The target is a CinA C-terminal domain-containing protein from Moraxellaceae.

Target sequence: MLKTTCNILAKKKLTIFFLESASAGYLSYKFSLNPLSGNILVGSLVCYDLSVKEDLLKISSKLIQRHTAESMQVSKEMIKKGKKKIKADIYVSCTGLLKKGGSESKEKPVGTFFYCID

Starting minibinder: DDDDNIVEVRIQVQPDPDDPDGLEVKIDVTIKNLDPRLDREIILQLIEQPVEAAVELMKAAMAAEQ

Structure prediction before any mutation:
């Protein structure tokens, strides 16, 4: 699975960049284990804390308040802002809920992940 | 960065109610339009990585809480 993804991206000469919140570098780490990743993986930004999302990426505080930090809307915005900082062909972002004490609900329980691919 | 070319993947990972050692995974994918540079094979492969990651991250989080 991961090996096949890297082979396809390498053959097409497509690069990938990750914007990771809940995954905390897991996506880019697993991707880097493939021998072909050196031609594909641009890197990753672990934007875990709100300060990284708001101050570094310049994501609107109003948008985060409206949707919560763990939402498809924030996952999409992480990509929009990441495109302004790093050039890549494909962007993957992740927000989600691994623990209680956040924005969990019946519609968004612990264990919910919002990935965006662009 | 056209919204029309964005793939949204929502994943829910929960303990399986019928198997206390197992996990239940629900996957919802929304694709409005495909980027012409990315065929269906690439999109499917890119979705598989998030699914695997969600499962492994939840396993680790559940183990850490015990």

Every structure and outcome here reflects how a computational model sees the interface, and none comes from an experiment.

The first design makes the swaps V7I and E56M and is expected to bind about as well as the starting binder, which remains the reference. Binder Ile7 keeps valine's backbone hydrogen bond with target Ile117 and adds packing against it. On the binder's helix, Met56 rests on target Tyr26 just as glutamate did.

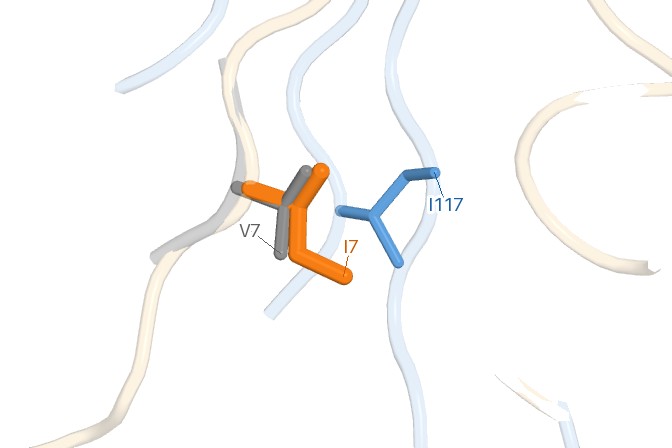
V7I beside target Ile117, with the old side chain in gray, the new one in orange and the target in blue. Only one of the repeated predictions is pictured each time, with dashes for its possible hydrogen bonds; some don't hold up in repeat predictions, and the text doesn't count them.

D1N with E24D is predicted to leave stability unchanged. Neither binder position, one in a loop and one in the second strand, holds a lasting contact with the target before or after.

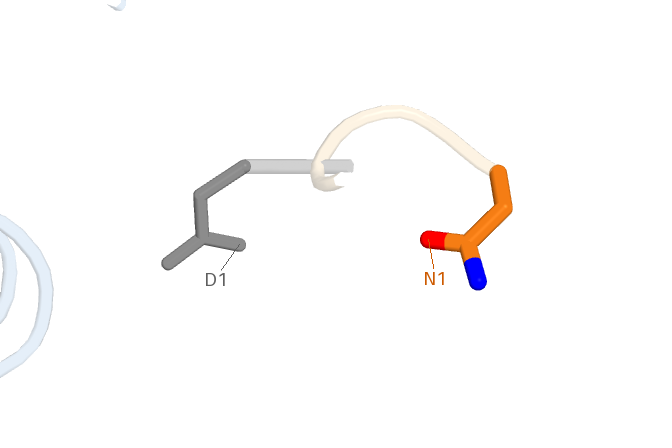
D1N, with the old binder overlaid on the new pose and no target residue near enough to draw.

R37W and D39N together are predicted to destabilize the complex. In this binder loop, Arg37 formed a salt bridge with target Asp89 and bonded to its backbone, while Asp39 paired with target Lys12. Trp37 instead lies against target Leu14 and Ile90, and Asn39 finds no regular partner. Nonpolar packing seems a poor substitute for the charge pairs.

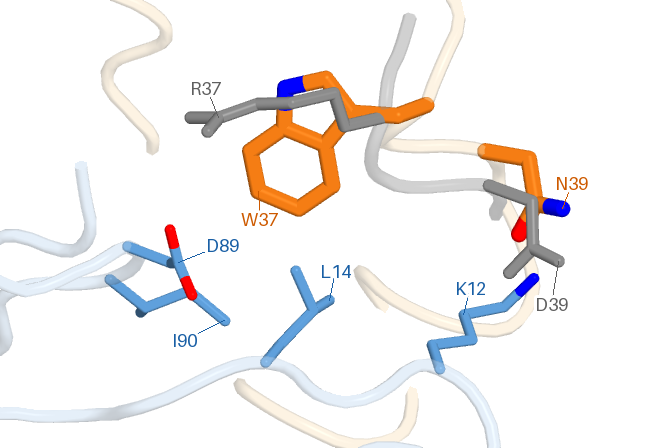
R37W and D39N with target Lys12, Leu14, Asp89 and Ile90.

The design carrying Q49E and A54S is expected to be a stronger binder. On the binder's helix, Gln49 contacted target Phe18 and Leu27, whereas Glu49 hydrogen-bonds to target Thr5 and the Leu2 backbone. Ser54 keeps alanine's contact with target Phe113, and its hydroxyl adds a bond to Tyr115. Either swap could be responsible, and both enter the new reference.

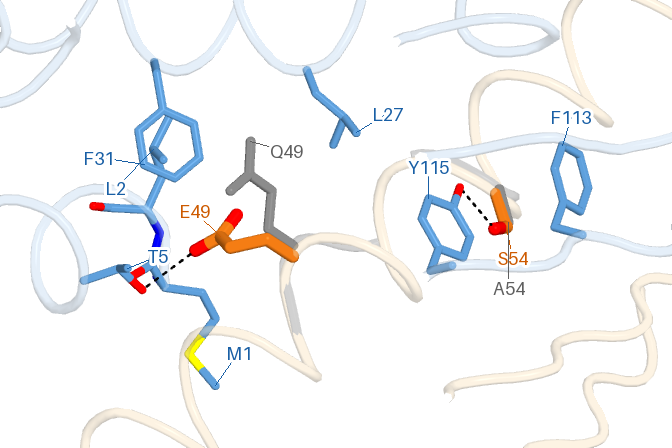
Q49E and A54S with target Leu2, Thr5, Leu27, Phe113 and Tyr115.

Adding R10L and P50L is predicted to stabilize the complex. Binder Pro50 touched only target Tyr115, but Leu50 also reaches Leu27, Val92 and Ile117, plausibly filling a hydrophobic pocket. On the binder's first strand, Leu10 stays against target Phe114 and gives up arginine's bond to the Glu107 backbone, which binder Gln12 takes over. The two effects cannot be separated, and this design becomes the reference.

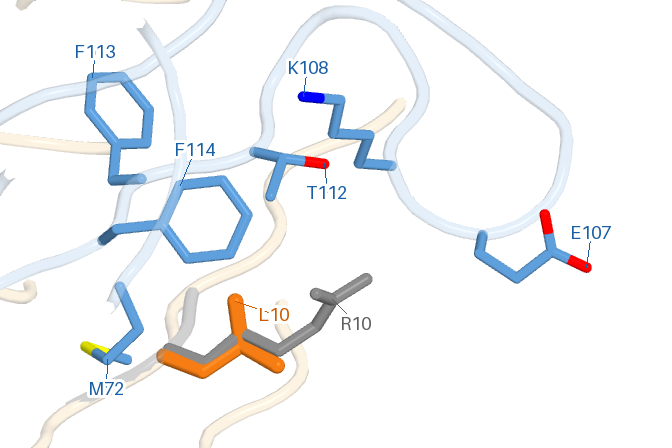
R10L among target Met72, Glu107, Thr112 and Phe114.

I27V and L57I are predicted to be tolerated, without benefit, so the reference stands. Binder position 27 does not engage the target. Ile57 retains leucine's packing on target Ser23, Tyr26 and Phe113 and adds Leu98, but binder Ala61 loses that same partner, suggesting that packing is merely redistributed.

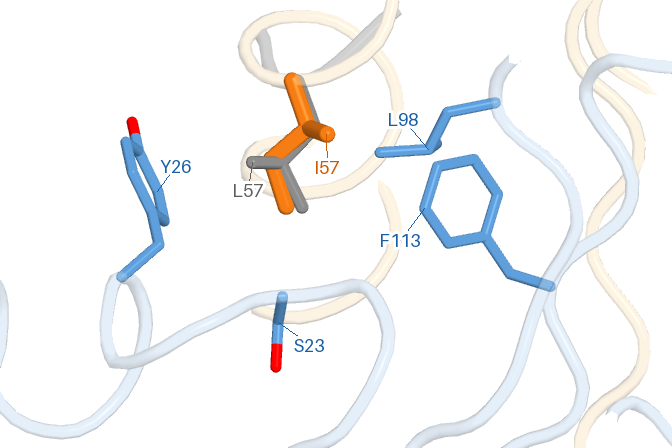
L57I against target Ser23, Tyr26, Leu98 and Phe113.

With E49F and L50W, the design is expected to be a weaker binder. Binder Phe49 still touches target Leu2 and Lys30 but cannot supply glutamate's hydrogen bonds or its salt bridge to that lysine. Trp50 keeps most of leucine's partners while losing target Leu27. Lost polar bonds, excess bulk or both may be the cause.

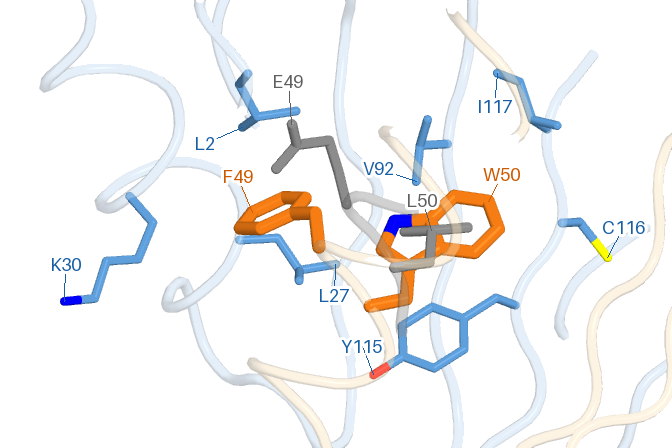
E49F and L50W with target Leu2, Leu27, Lys30, Val92, Tyr115 and Ile117.

Swapping in E41G and A53S makes no clear difference to predicted binding. Binder Gly41 loses glutamate's contact with target Ile8, while Ser53 stays on target Tyr26 and gains a hydrogen bond to Lys30. These changes may cancel, or both may be minor. Neither is kept.

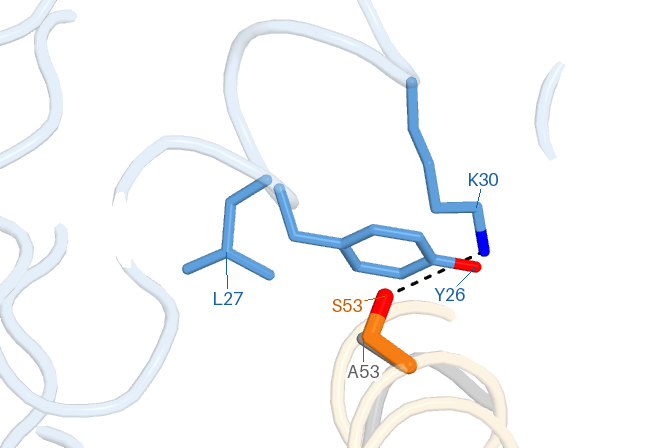
A53S near target Tyr26, Leu27 and Lys30.

E49V with E52Q is predicted to be tolerated, leaving the reference in place. Both binder glutamates lose their salt bridges to target Lys30. In exchange, Val49 nestles against target Leu2, Thr5 and Phe31, and Gln52 meets target Met1. Charge at binder position 49 therefore appears dispensable.

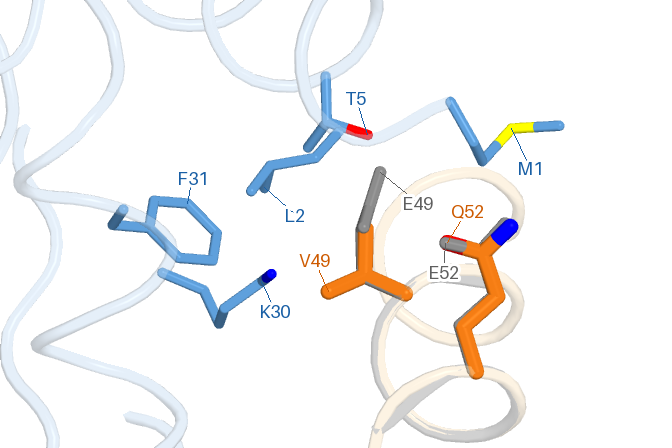
E49V and E52Q with target Met1, Leu2, Thr5, Lys30 and Phe31.

A design with E41T and S54T is expected to match the reference and does not replace it. Binder Thr41 only grazes target Ile8, where glutamate packed. Thr54 preserves serine's contact with target Phe113 and its bond to Tyr115, so either small hydroxyl side chain seems to fit.

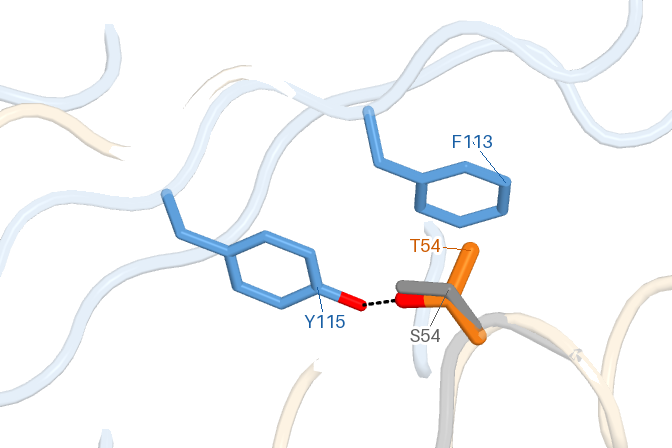
S54T beside target Phe113 and Tyr115.

E49Q and L50P, which restore the starting residues, are predicted to be damaging. Binder Gln49 returns to target Phe18 and Leu27, giving up the bonds to Leu2, Thr5 and Lys30. Pro50 keeps target Tyr115 but loses the rest of the pocket. Since another design tolerates losing Glu49, removal of Leu50 is the likelier cause, though it is not tested alone.

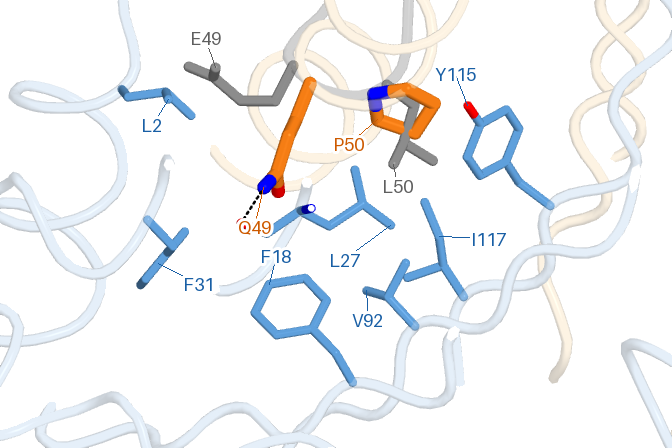
E49Q and L50P with target Leu2, Phe18, Leu27, Val92, Tyr115 and Ile117.

Combining I6E with L46V is predicted to destabilize the complex. Binder Ile6 lay against target Lys76, Cys116 and Asp118. Glu6 packs only on the cysteine and brings its negative charge near the aspartate, which probably repels it. The shorter binder Val46 still reaches target Ile117.

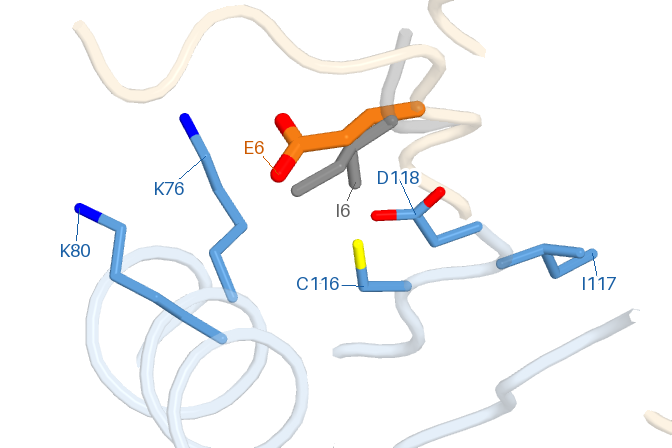
I6E near target Lys76, Cys116 and Asp118.

V9F and E49L yield what is expected to be a weaker binder. Binder Phe9 keeps the backbone bond to target Tyr115 and adds packing on Tyr115 and Ile117. Meanwhile, binder Leu50 loses target Val92 and Ile117, hinting that the ring crowds it out. Leu49 trades glutamate's polar bonds for contact with target Phe31.

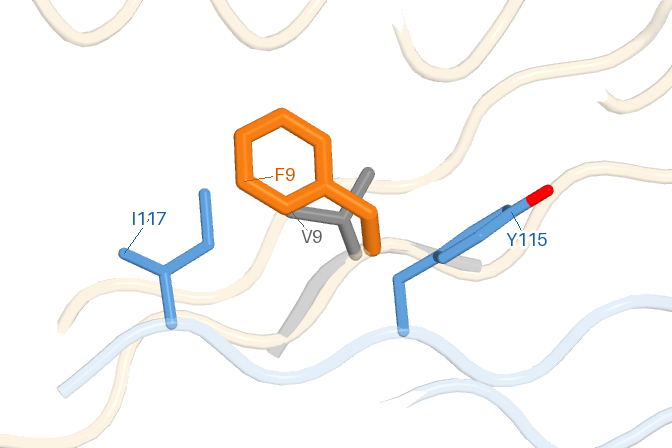
V9F beside target Tyr115 and Ile117.

The pair L10Y and L57Y is predicted to be severely damaging. Binder Tyr10 bonds to the target's Glu107 backbone and covers Thr112, while binder Gln12 loses its hydrogen bonds to both. Tyr57 leaves target Ser23 and Tyr26 for Leu98. The larger rings may be displacing useful interactions at either site.

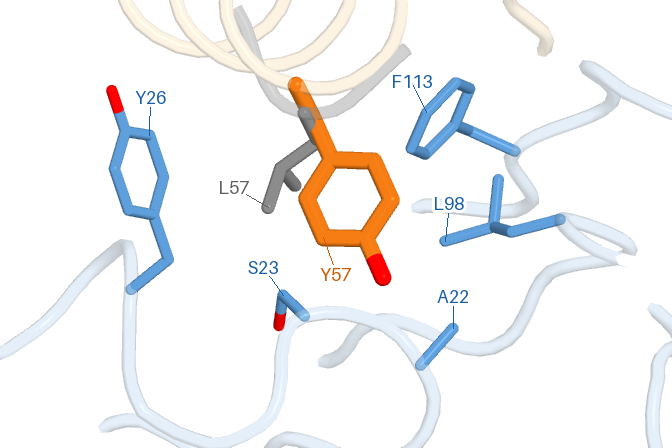
L57Y with target Ser23, Tyr26, Leu98 and Phe113.

Q45S with E49L is predicted to be neutral, and the reference is retained. Binder Ser45 hydrogen-bonds to target Thr5, as glutamine did, and adds a backbone bond. Leu49 merely brushes target Thr5 and Phe31. Its tolerance here points to Phe9 as the likelier problem when V9F accompanies E49L.

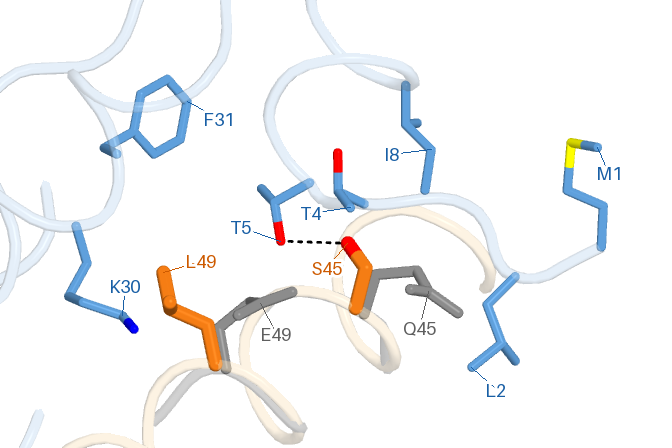
Q45S and E49L with target Leu2, Thr5, Lys30 and Phe31.

With L57I and A61V, binding is expected to stay level, so neither swap is adopted. Binder Ile57 again adds target Leu98 to leucine's partners, and Val61 sits on that residue as alanine did. This patch seems to accept modest aliphatic changes without rewarding them.

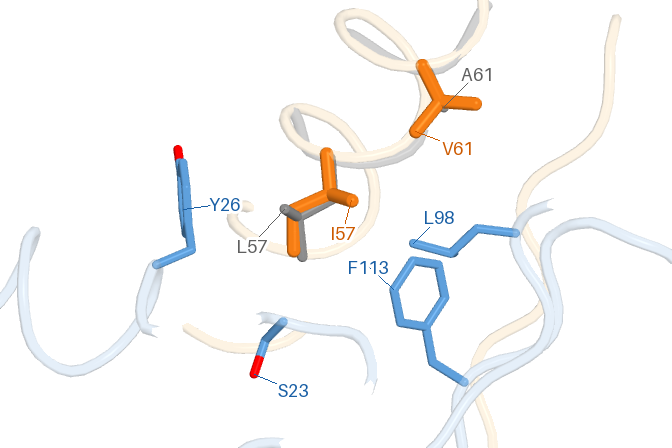
L57I and A61V against target Ser23, Tyr26, Leu98 and Phe113.

Introducing S54Y and L57W is predicted to destabilize the complex greatly. Binder Tyr54 replaces serine's bond to target Tyr115 with one to the Gly111 backbone, and Trp57 spreads onto target Ala22 and Leu98. Farther along the helix, binder Gln45 loses target Thr5, and binder Glu49 loses its bond to target Leu2. The added bulk may shift the whole helix, outweighing the local gains.

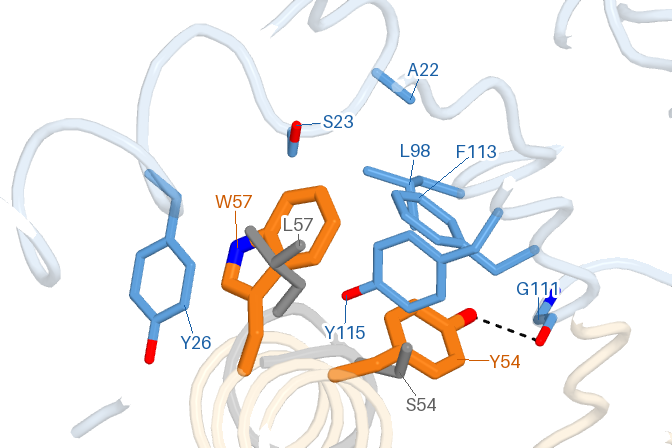
S54Y and L57W with target Ala22, Tyr26, Leu98, Gly111, Phe113 and Tyr115.

The best design overall carries R10L, Q49E, P50L and A54S. It is expected to be a far stronger binder than the start, and its interface is predicted with confidence.

Final sequence: DDDDNIVEVLIQVQPDPDDPDGLEVKIDVTIKNLDPRLDREIILQLIEELVEASVELMKAAMAAEQ

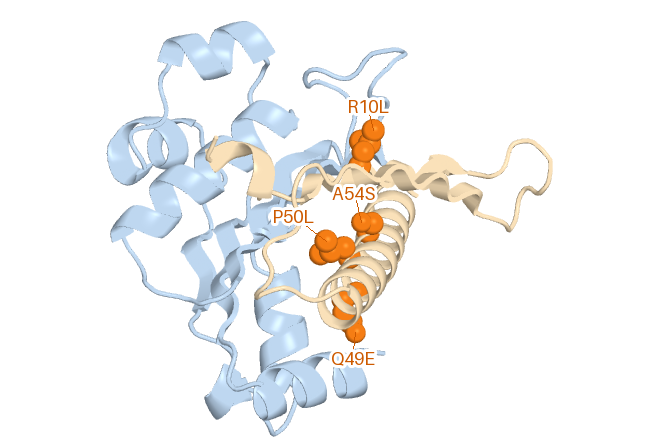
The final complex, with the target in pale blue, the binder in pale orange and the changed side chains as orange spheres.

The predictions favor a binder that pairs a strand with the target's strand and lays a helix alongside. Binder positions 7, 9, 11 and 13 supply backbone hydrogen bonds to target Ile117, Tyr115, Phe113 and Gly111. Leucine at binder position 10 covers target Phe114 and appears to leave binder Gln12 room for its own bonds.

On the binder's helix, the preferred pattern is leucine at 50 for the pocket formed by target Leu27, Val92, Tyr115 and Ile117, serine or threonine at 54 to bond with that tyrosine, and leucine or isoleucine at 57. Glutamate suits position 49, although designs with valine or leucine there fare similarly.

The predictions argue against a negative charge at binder position 6, proline at 50, and removing the loop charges at 37 and 39 together. Designs with aromatic residues at 9, 10, 49, 50, 54 or 57 also fare worse, especially those with a ring at 57. Each warning rests on paired swaps, but together they suggest that this target rewards close fit over added bulk.